A two-helix minibinder against a Streptomyces DUF397 protein

A tryptophan, with its broad indole ring, sits on a loop at one edge of the site on the DUF397 domain-containing protein from Streptomyces sp. TS71-3. Beside it lie largely nonpolar strands, a helix carrying a phenylalanine and a glutamate, and further loops. The structures and outcomes described here were computed, and experiments might show different effects on binding.

The target sequence was: MHHQTGSGMPHRDPIRNGMPSRDLGTQGWRKPWSDDAGGACVEAMKLGDGRVALRQSSDPDGPALVFTPREMSSFLAGVKEGDADFLC

The starting binder, of 63 residues, was: MKNLTKKQKHKLFMEMLKELFRLANEFVAKMEGAESKEEAEEIYEEFEASFAEARKNYLAKLN

This is the structural model for those sequences.
């Protein structure tokens, strides 16, 4: 039995801030913060490892912002804990 | 005083995101001009530092 490892292993480009949003795929982008004033220009995708990617709707091929679950929790805690009425 | 409404907190978060996207677009433009691996690494480190500062500024406004 033979198995090949090591030098034949593909390089994995890490998902990181500033990477092209199109490299994360075209499925799964949603608008969690829709506003009338154009603030609804941000879309989010939950990644398979639990991280969250954000892009601008107006530039779907542009750079993505990538946050760890811990970072996203910190940001949303400031928003979510301030109001239970966010569904409106 | 940190008596922020839900609308005010949401506005601060969106302002942080706008700044983060501005920084990311600058990063992409600078990386397009990078001529060496060393220069690209410096640009990335600058971006990471600016990104961290913008996040810190947002979190400070919440507290």
């Amino acid at each position: 039995m033979h198995h090949q490892t090591g030098s034949g292993m593909p390089h994995r480009d890490p998902i990181r801030n500033g990477m092209p949003s199109r490299d994360l795929g075209t499925q799964g982008w949603r608008k969690p913060w829709s506003d009338d004033a154009g603030g609804a220009c941000v879309e989010a995708m939950k990644l398979g490892d639990g991280r969250v990617a954000l892009r601008q709707s107006s530039d779907p091929d542009g750079p993505a912002l990538v946050f760890t679950p811990r970072e996203m929790s910190s940001f949303l805690a400031g928003v979510k804990e301030g109001d239970a009425d966010f569904l409106c | 005083m940190k008596n922020l409404t839900k609308k005010q907190k949401h506005k601060l978060f969106m302002e942080m995101l706008k700044e983060l996207f501005r920084l990311a677009n600058e990063f992409v433009a600078k990386m397009e001009g990078a001529e060496s691996k060393e220069e690209a690494e410096e640009i990335y480190e600058e971006f990471e530092a600016s990104f961290a500062e913008a996040r810190k500024n947002y979190l400070a406004k919440l507290n």

The binder's first helix ran from the target's Trp33, across Val42, Leu54 and Leu65 on the strands, to Pro63 and Gly18. Its second helix reached from the target's Arg16 and Asn17 to Glu71 and Phe75. Each variant was built on and compared with the best design so far, called the reference, and all substitutions were in the binder.

Met14→Ser and Phe21→Trp altered the first helix, where methionine had touched the target's Val42 and phenylalanine had rested on Val42, Leu54, Arg55, Gln56 and Leu65. By the model, this variant was less likely to bind. Trp21 kept those neighbours and added a hydrogen bond to the backbone of the target's Pro63, while Ser14 had no lasting contact. Lost methionine packing or an oversized ring may have outweighed the new bond.

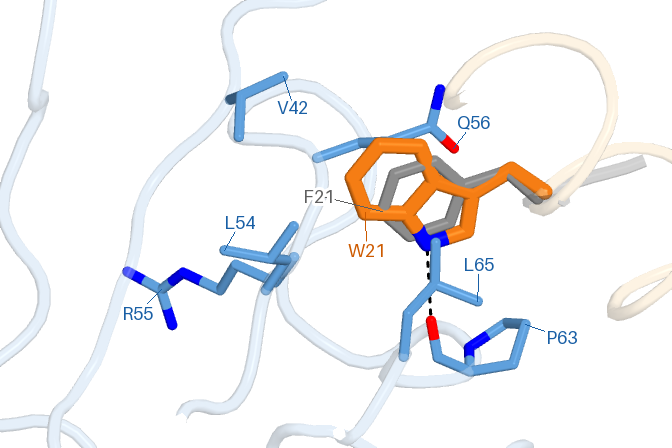
Phe21→Trp beside the target's Val42, Leu54, Pro63 and Leu65, with the old side chain gray, the new one orange and target residues blue. The close-ups each come from a single predicted structure, whose polar contacts are dashed; some don't hold up in repeat predictions, and the text doesn't count them.

Lys9→Asn shortened a side chain lying against the target's Gly78, and Phe21→Ser took the ring off the strands. Binding became far less likely in the model, which found no reliable placement for the binder. Serine would leave much of the nonpolar patch uncovered, a plausible cause, though the lysine change may have contributed.

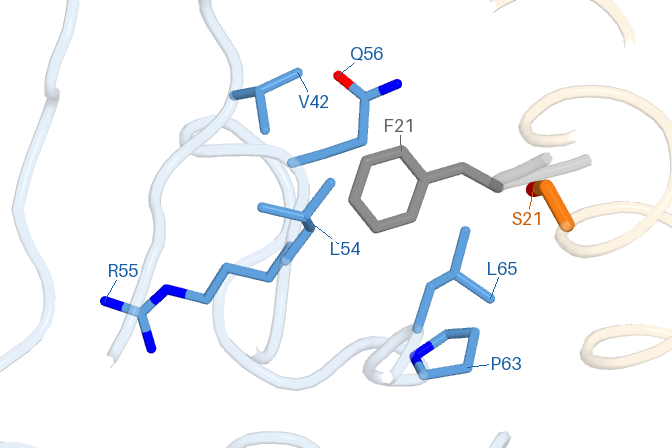
Phe21→Ser with the target's Val42, Leu54, Gln56 and Leu65.

Phe27→Glu and Phe47→Tyr changed the rings that met the target's Gly18 and Asn17, one from each helix. The model judged the pair less likely to bind. Neither new residue held a contact, and the binder's Phe13 lost the target's Val79 while its Phe51 lost Leu65 and Phe67. A charged carboxylate was probably a poor cover for the flat backbone at glycine.

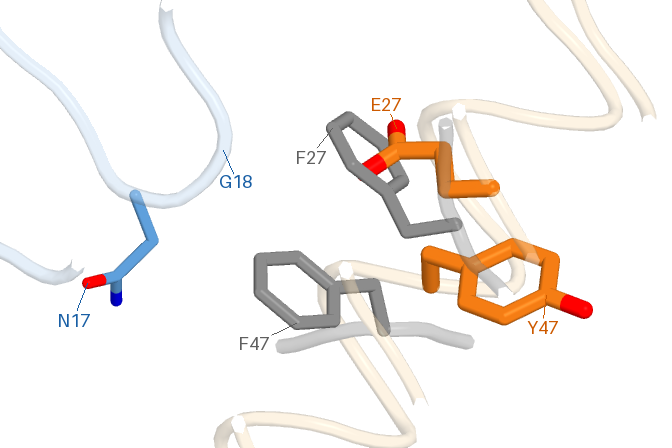
Phe27→Glu and Phe47→Tyr near the target's Asn17 and Gly18.

Phe27→Tyr was then combined with Phe47→Tyr, at the same contacts with the target's Gly18 and Asn17. This variant was more likely to bind, by the model, and became the reference. Tyr27 stayed against Gly18, and Tyr47 both lay against Asn17 and hydrogen-bonded to it. Since this variant and the previous one differed only at position 27, tyrosine was favored over glutamate there, perhaps because a ring helped seat Tyr47. How the tyrosines shared the gain remained unresolved.

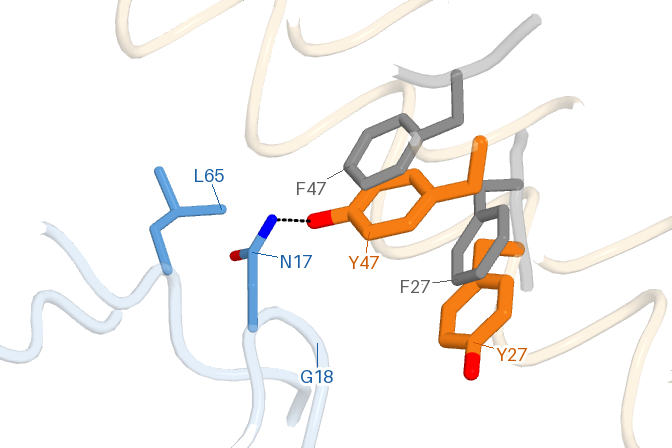
Phe47→Tyr and Phe27→Tyr with the target's Asn17, Gly18 and Leu65.

Leu17→Phe enlarged a first-helix residue resting on the target's Val42 and Leu54, and Glu48→Arg reversed a second-helix charge that grazed the target's Asn17. The result was less likely to bind in the model. Phe17 additionally reached the target's Trp33 and Phe75, and the binder's Lys9 gained a hydrogen bond to the Gly78 backbone. However, Arg48 held no contact, and the binder's Arg55 and Tyr58 lost, respectively, their packing and backbone hydrogen bond with Phe75. The larger ring may have crowded the second helix.

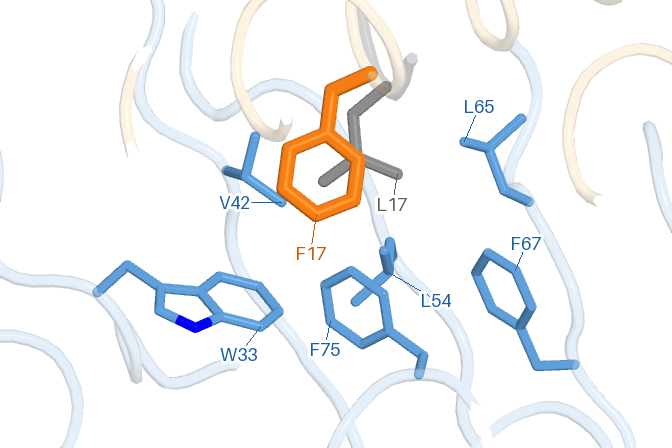
Leu17→Phe among the target's Trp33, Val42, Leu54 and Phe75.

Lys6→Met replaced a lysine beside the target's Glu81, and Ala24→Trp put a large ring where a methyl group had met the target's Pro63. The model rated binding much less likely and could not settle on a docked structure. Alanine lets a helix approach closely, so the indole may simply have had no room.

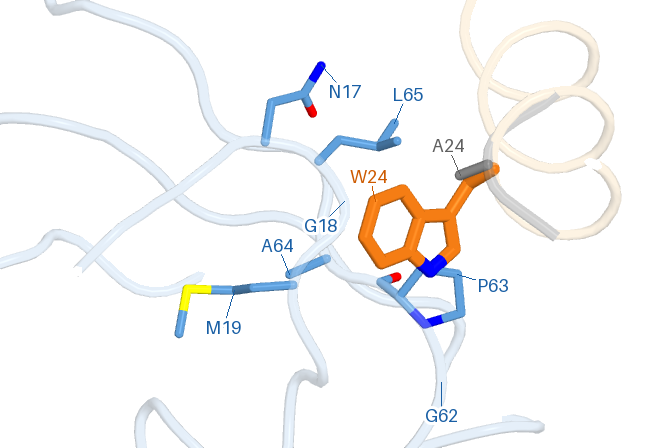
Ala24→Trp, overlaid on the reference pose, near the target's Gly18, Pro63 and Leu65.

Tyr44→Phe and Glu48→Asp trimmed second-helix residues that only brushed the target's Asn17. This variant was far less likely to bind, according to the model. The binder shifted, with Phe44 meeting the target's Met9 and Asp48 finding no stable partner. Its Tyr47 lost Asn17 entirely, and its Phe51 lost the target's Phe67. The slight original contacts did not explain so large an effect.

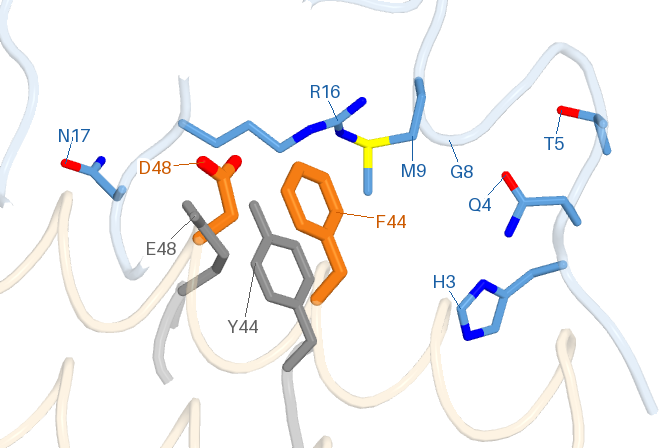
Tyr44→Phe and Glu48→Asp with the target's Met9, Arg16 and Asn17.

Phe21→Lys placed a charge at the contact with the target's strands, while Tyr44→Arg placed another at the fringe near Asn17. Modelled binding was much less likely, with no dependable pose. Burying an ammonium group against the target's Leu54 and Leu65 would be costly, although the arginine could also have mattered.

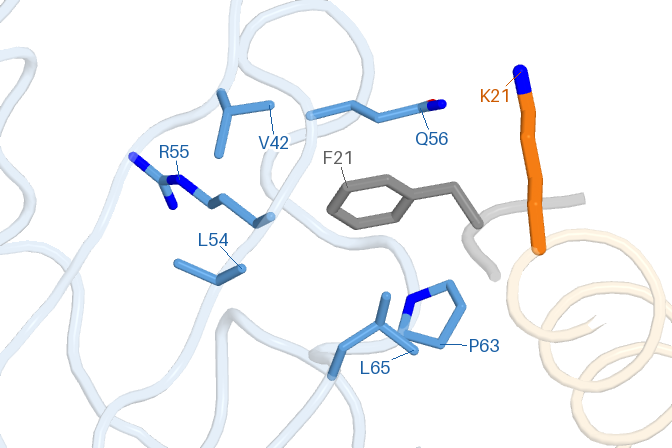
Phe21→Lys facing the target's Val42, Leu54, Arg55 and Leu65.

Phe21→Tyr added a hydroxyl to that same ring on the strands, and Glu48→Leu removed the charge near the target's Asn17. By the model, the pair was far less likely to bind, and its position on the target was uncertain. The hydroxyl may have lacked space or a partner, but the loss of Glu48 was an equally open explanation.

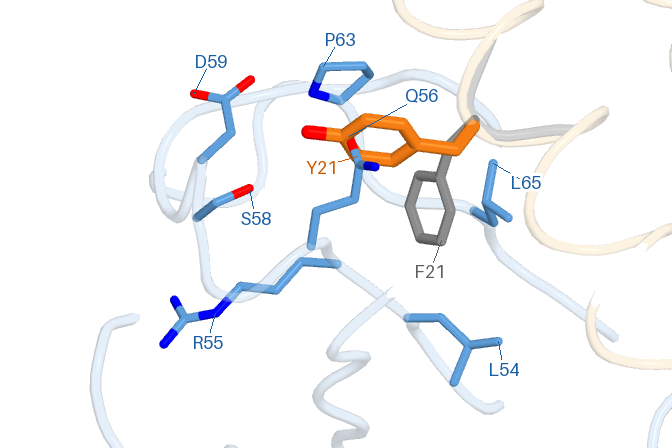
Phe21→Tyr, superimposed on the reference pose, with the target's Leu54, Gln56, Asp59 and Leu65.

Ala24→Met lengthened the side chain facing the target's Pro63. With it came Arg55→Glu, at a binder arginine that lay against the target's Phe75 and formed a salt bridge with Glu71. The variant proved much less likely to bind in the model and had no well-defined pose. Crowding at the proline and repulsion between glutamates were both plausible causes.

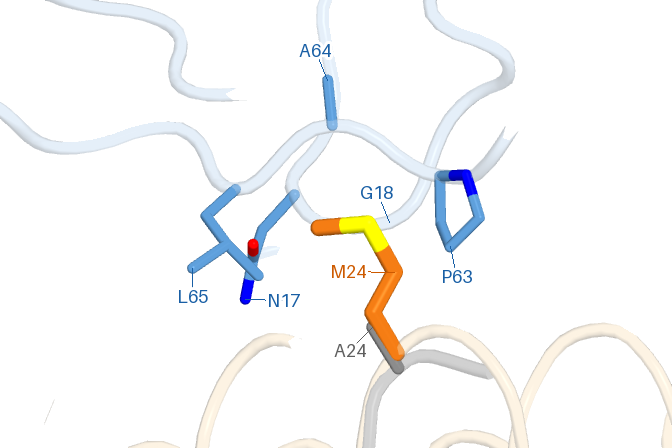
Ala24→Met, laid onto the reference pose, beside the target's Gly18, Pro63 and Leu65.

His10→Phe replaced a first-helix histidine that touched the target's Trp33 and hydrogen-bonded to Asp35, and Asn63→Gln changed the binder's terminal residue, which had no regular contact. The model found this variant more likely to bind, and it was carried forward as the reference. Phe10 gave up the hydrogen bond but lay against the target's Trp33, Ala37, Gly39 and Glu81, while Gln63 stayed clear. Broader coverage of the loops may have outweighed an exposed hydrogen bond, though neither substitution was tried alone.

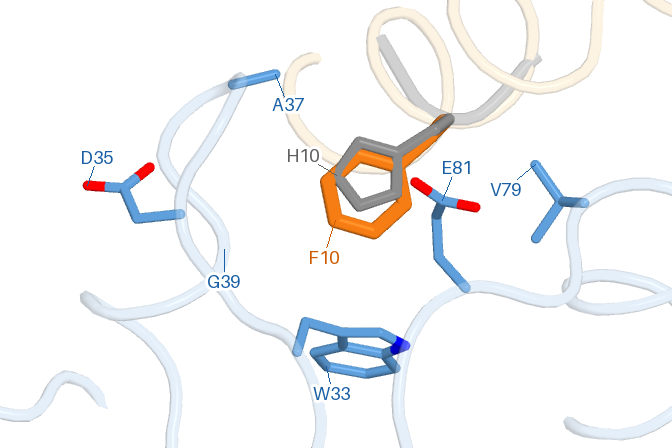
His10→Phe with the target's Trp33, Asp35, Ala37, Gly39 and Glu81.

Leu17→Ala shrank the residue on the target's Val42 and Leu54, while Ala24→Met enlarged the one on Pro63. Binding was far less likely by the model, and no convincing complex emerged. A cavity at one position and excess bulk at the other would not be expected to cancel, since they lay two helical turns apart.

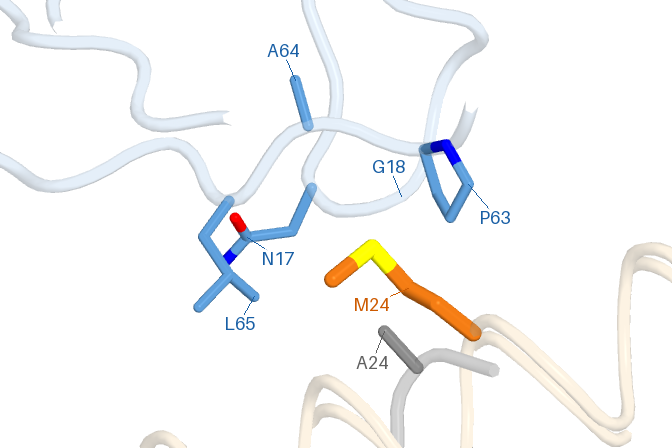
Ala24→Met near the target's Asn17, Pro63 and Leu65.

Met31→Gln changed a first-helix residue with no consistent target contact, and Tyr47→Phe removed the hydroxyl from the ring hydrogen-bonded to the target's Asn17. This left the binder less likely to bind, by the model. Phe47 still lay on Asn17 and Gly18 but without the bond, Gln31 stayed clear, and the binder's Phe10 lost the target's Ala37. The result suggested that the hydroxyl was useful, although glutamine might have disturbed the binder's own packing.

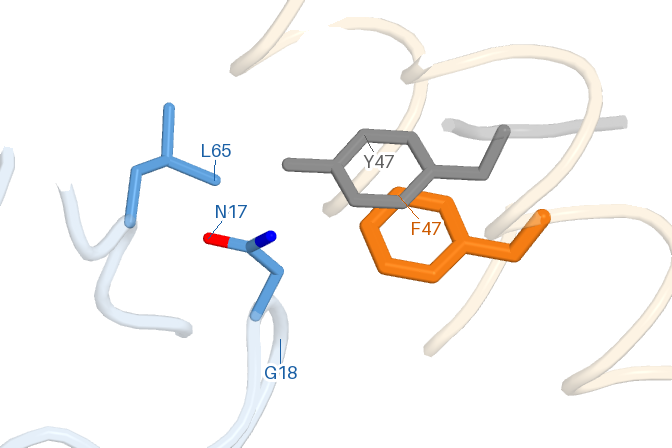
Tyr47→Phe beside the target's Asn17, Gly18 and Leu65.

Lys9→Arg kept a positive charge by the target's Gly78, and Phe10→Glu replaced the ring lying on Trp33, Ala37, Gly39 and Glu81. The model rated the variant about as likely to bind as the reference, which was retained. Arg9 still touched Gly78, Glu10 met the target's Val79 and hydrogen-bonded to Ser34, and the binder's Met14 gained Ala37 and Gly38. These contacts apparently compensated for the ring, suggesting that this edge accepted polar as well as nonpolar chemistry.

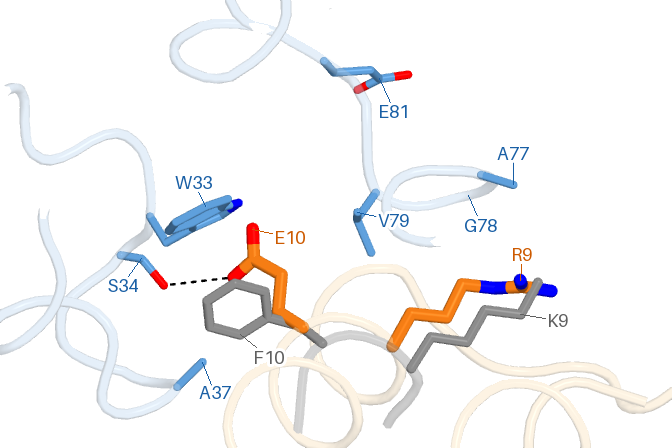
Phe10→Glu and Lys9→Arg with the target's Trp33, Ser34, Gly78 and Val79.

Met14→Gln and Leu17→Tyr added polarity to residues that had rested on the target's Trp33 and on Val42 and Leu54, respectively. In the model they made binding less likely. Gln14 had no persistent contact, Tyr17 kept only Val42, and the binder's Phe10 lost the target's Ala37. Tyrosine, like phenylalanine earlier, may have fitted the strands less neatly than branched leucine.

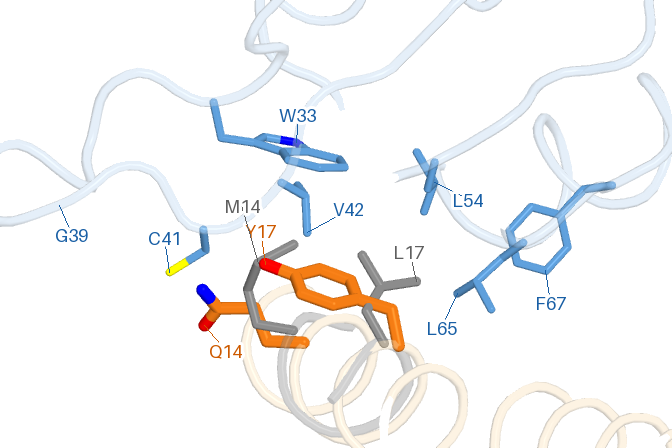
Leu17→Tyr and Met14→Gln near the target's Trp33, Val42 and Leu54.

Phe13→Val removed a first-helix ring set among the target's Trp33, Phe75 and Leu76, and Tyr47→Gln removed the ring on Asn17 and Gly18. The variant was much less likely to bind, by the model, which could not place it with confidence. Aromatic packing was probably lost at both ends of the site, and the two effects could not be separated.

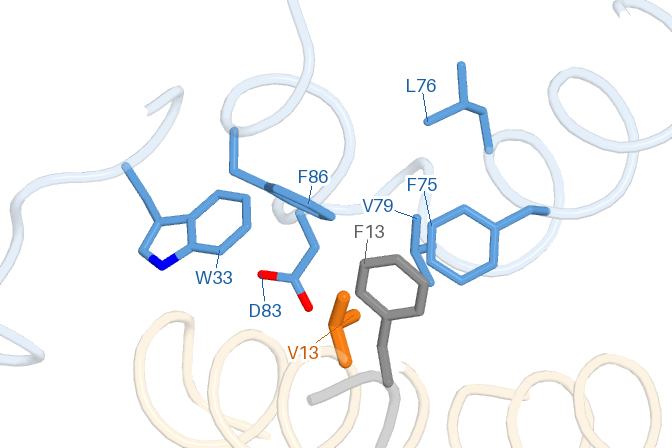
Phe13→Val with the target's Trp33, Phe75, Leu76 and Val79.

Arg55→Gln neutralized the binder's salt-bridge partner for the target's Glu71, and Tyr58→His replaced a second-helix ring that lay on the target's Phe75 and hydrogen-bonded to its backbone. Binding was more likely by the model, and this variant became the reference. Gln55 hydrogen-bonded to Glu71, and both new residues lay against Phe75, but the backbone bond disappeared and the binder's Leu59 lost the target's Ser74. Shorter side chains may have sat more comfortably there, though the contacts alone did not account for the gain.

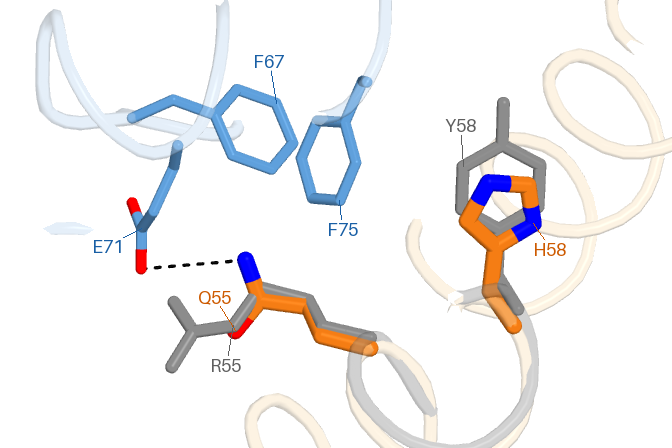
Arg55→Gln and Tyr58→His with the target's Phe67, Glu71 and Phe75.

Leu17→Gln and Phe21→Val changed the middle of the first helix, where leucine had met the target's Val42, Leu54 and Phe67 and phenylalanine had covered Leu54, Arg55, Gln56 and Leu65. The model made binding far less likely and gave no trustworthy pose. A buried amide beside a shrunken side chain probably left the strands poorly covered.

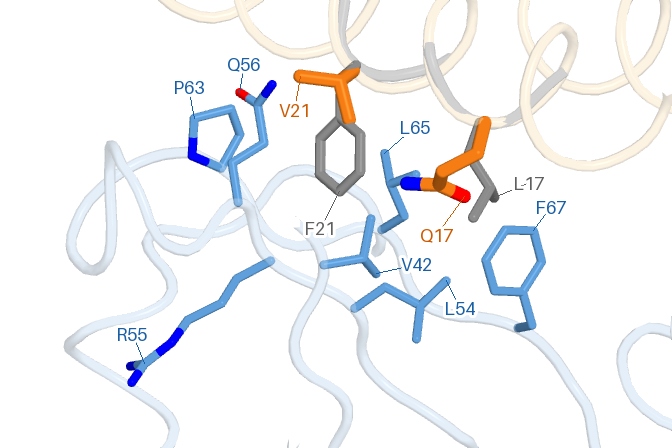
Phe21→Val and Leu17→Gln, overlaid on the reference pose, with the target's Val42, Leu54, Leu65 and Phe67.

Ala24→Leu added bulk opposite the target's Pro63, and Phe51→Met replaced a second-helix ring touching the target's Asn17, Leu65 and Phe67. This pair was much less likely to bind in the model, and its docking was unresolved. Leucine, like tryptophan and methionine at position 24, may have held the helix away, while flexible Met51 could have covered less surface than the ring.

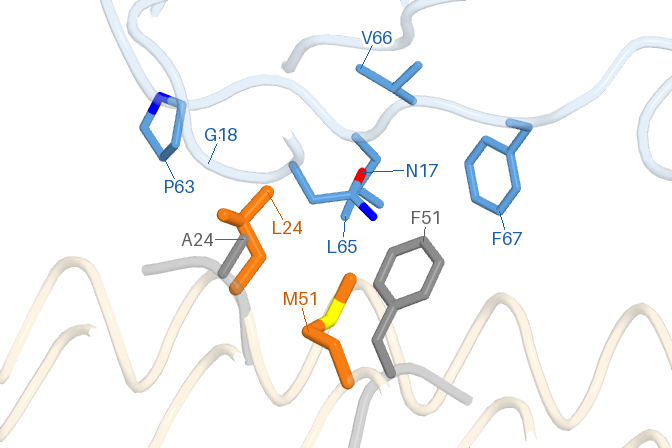
Phe51→Met and Ala24→Leu near the target's Asn17, Pro63, Leu65 and Phe67.

The best design overall carried His10→Phe, Phe27→Tyr, Phe47→Tyr, Arg55→Gln, Tyr58→His and Asn63→Gln. By the model, it was far more likely to bind than the starting design, and its interface was predicted with confidence.

Its sequence was: MKNLTKKQKFKLFMEMLKELFRLANEYVAKMEGAESKEEAEEIYEEYEASFAEAQKNHLAKLQ

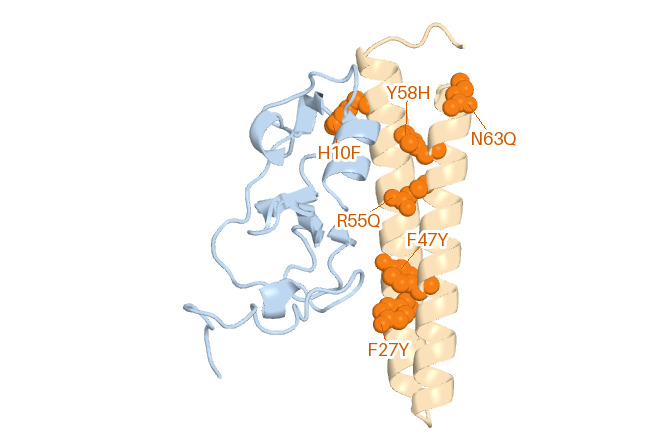
The final complex, with the target pale blue, the binder pale orange and the side chains that differ from the start as orange spheres.

Because substitutions came in pairs, the lessons rest mostly on recurring patterns. The predictions favored a closely fitted nonpolar centre, with the binder's Leu17 and Phe21 on the target's strands and Ala24 against Pro63. Every variant that changed one of these was less likely to bind in the model. On thinner evidence, the predictions also favored the binder's Phe13 between the target's Trp33 and Phe75, Met14 near Trp33, and Phe51 on Leu65 and Phe67. The binder's Leu20, never varied, also lay in this centre.

Around the edges, the predictions favored tyrosines at binder positions 27 and 47, covering the target's Gly18 and hydrogen-bonding to Asn17. They also favored keeping the binder's Tyr44 and Glu48, which finally met the target's Arg16 and Asn17. Facing the target's Glu71 and Phe75, the binder's Gln55 and His58 were preferred as a pair, with no need for a salt bridge, while position 10 accepted phenylalanine or, alongside Arg9, glutamate. The changes to avoid, by the model, were extra bulk opposite the target's Pro63, a charge in place of the ring on Gly18, and smaller, larger or more polar side chains on the strands.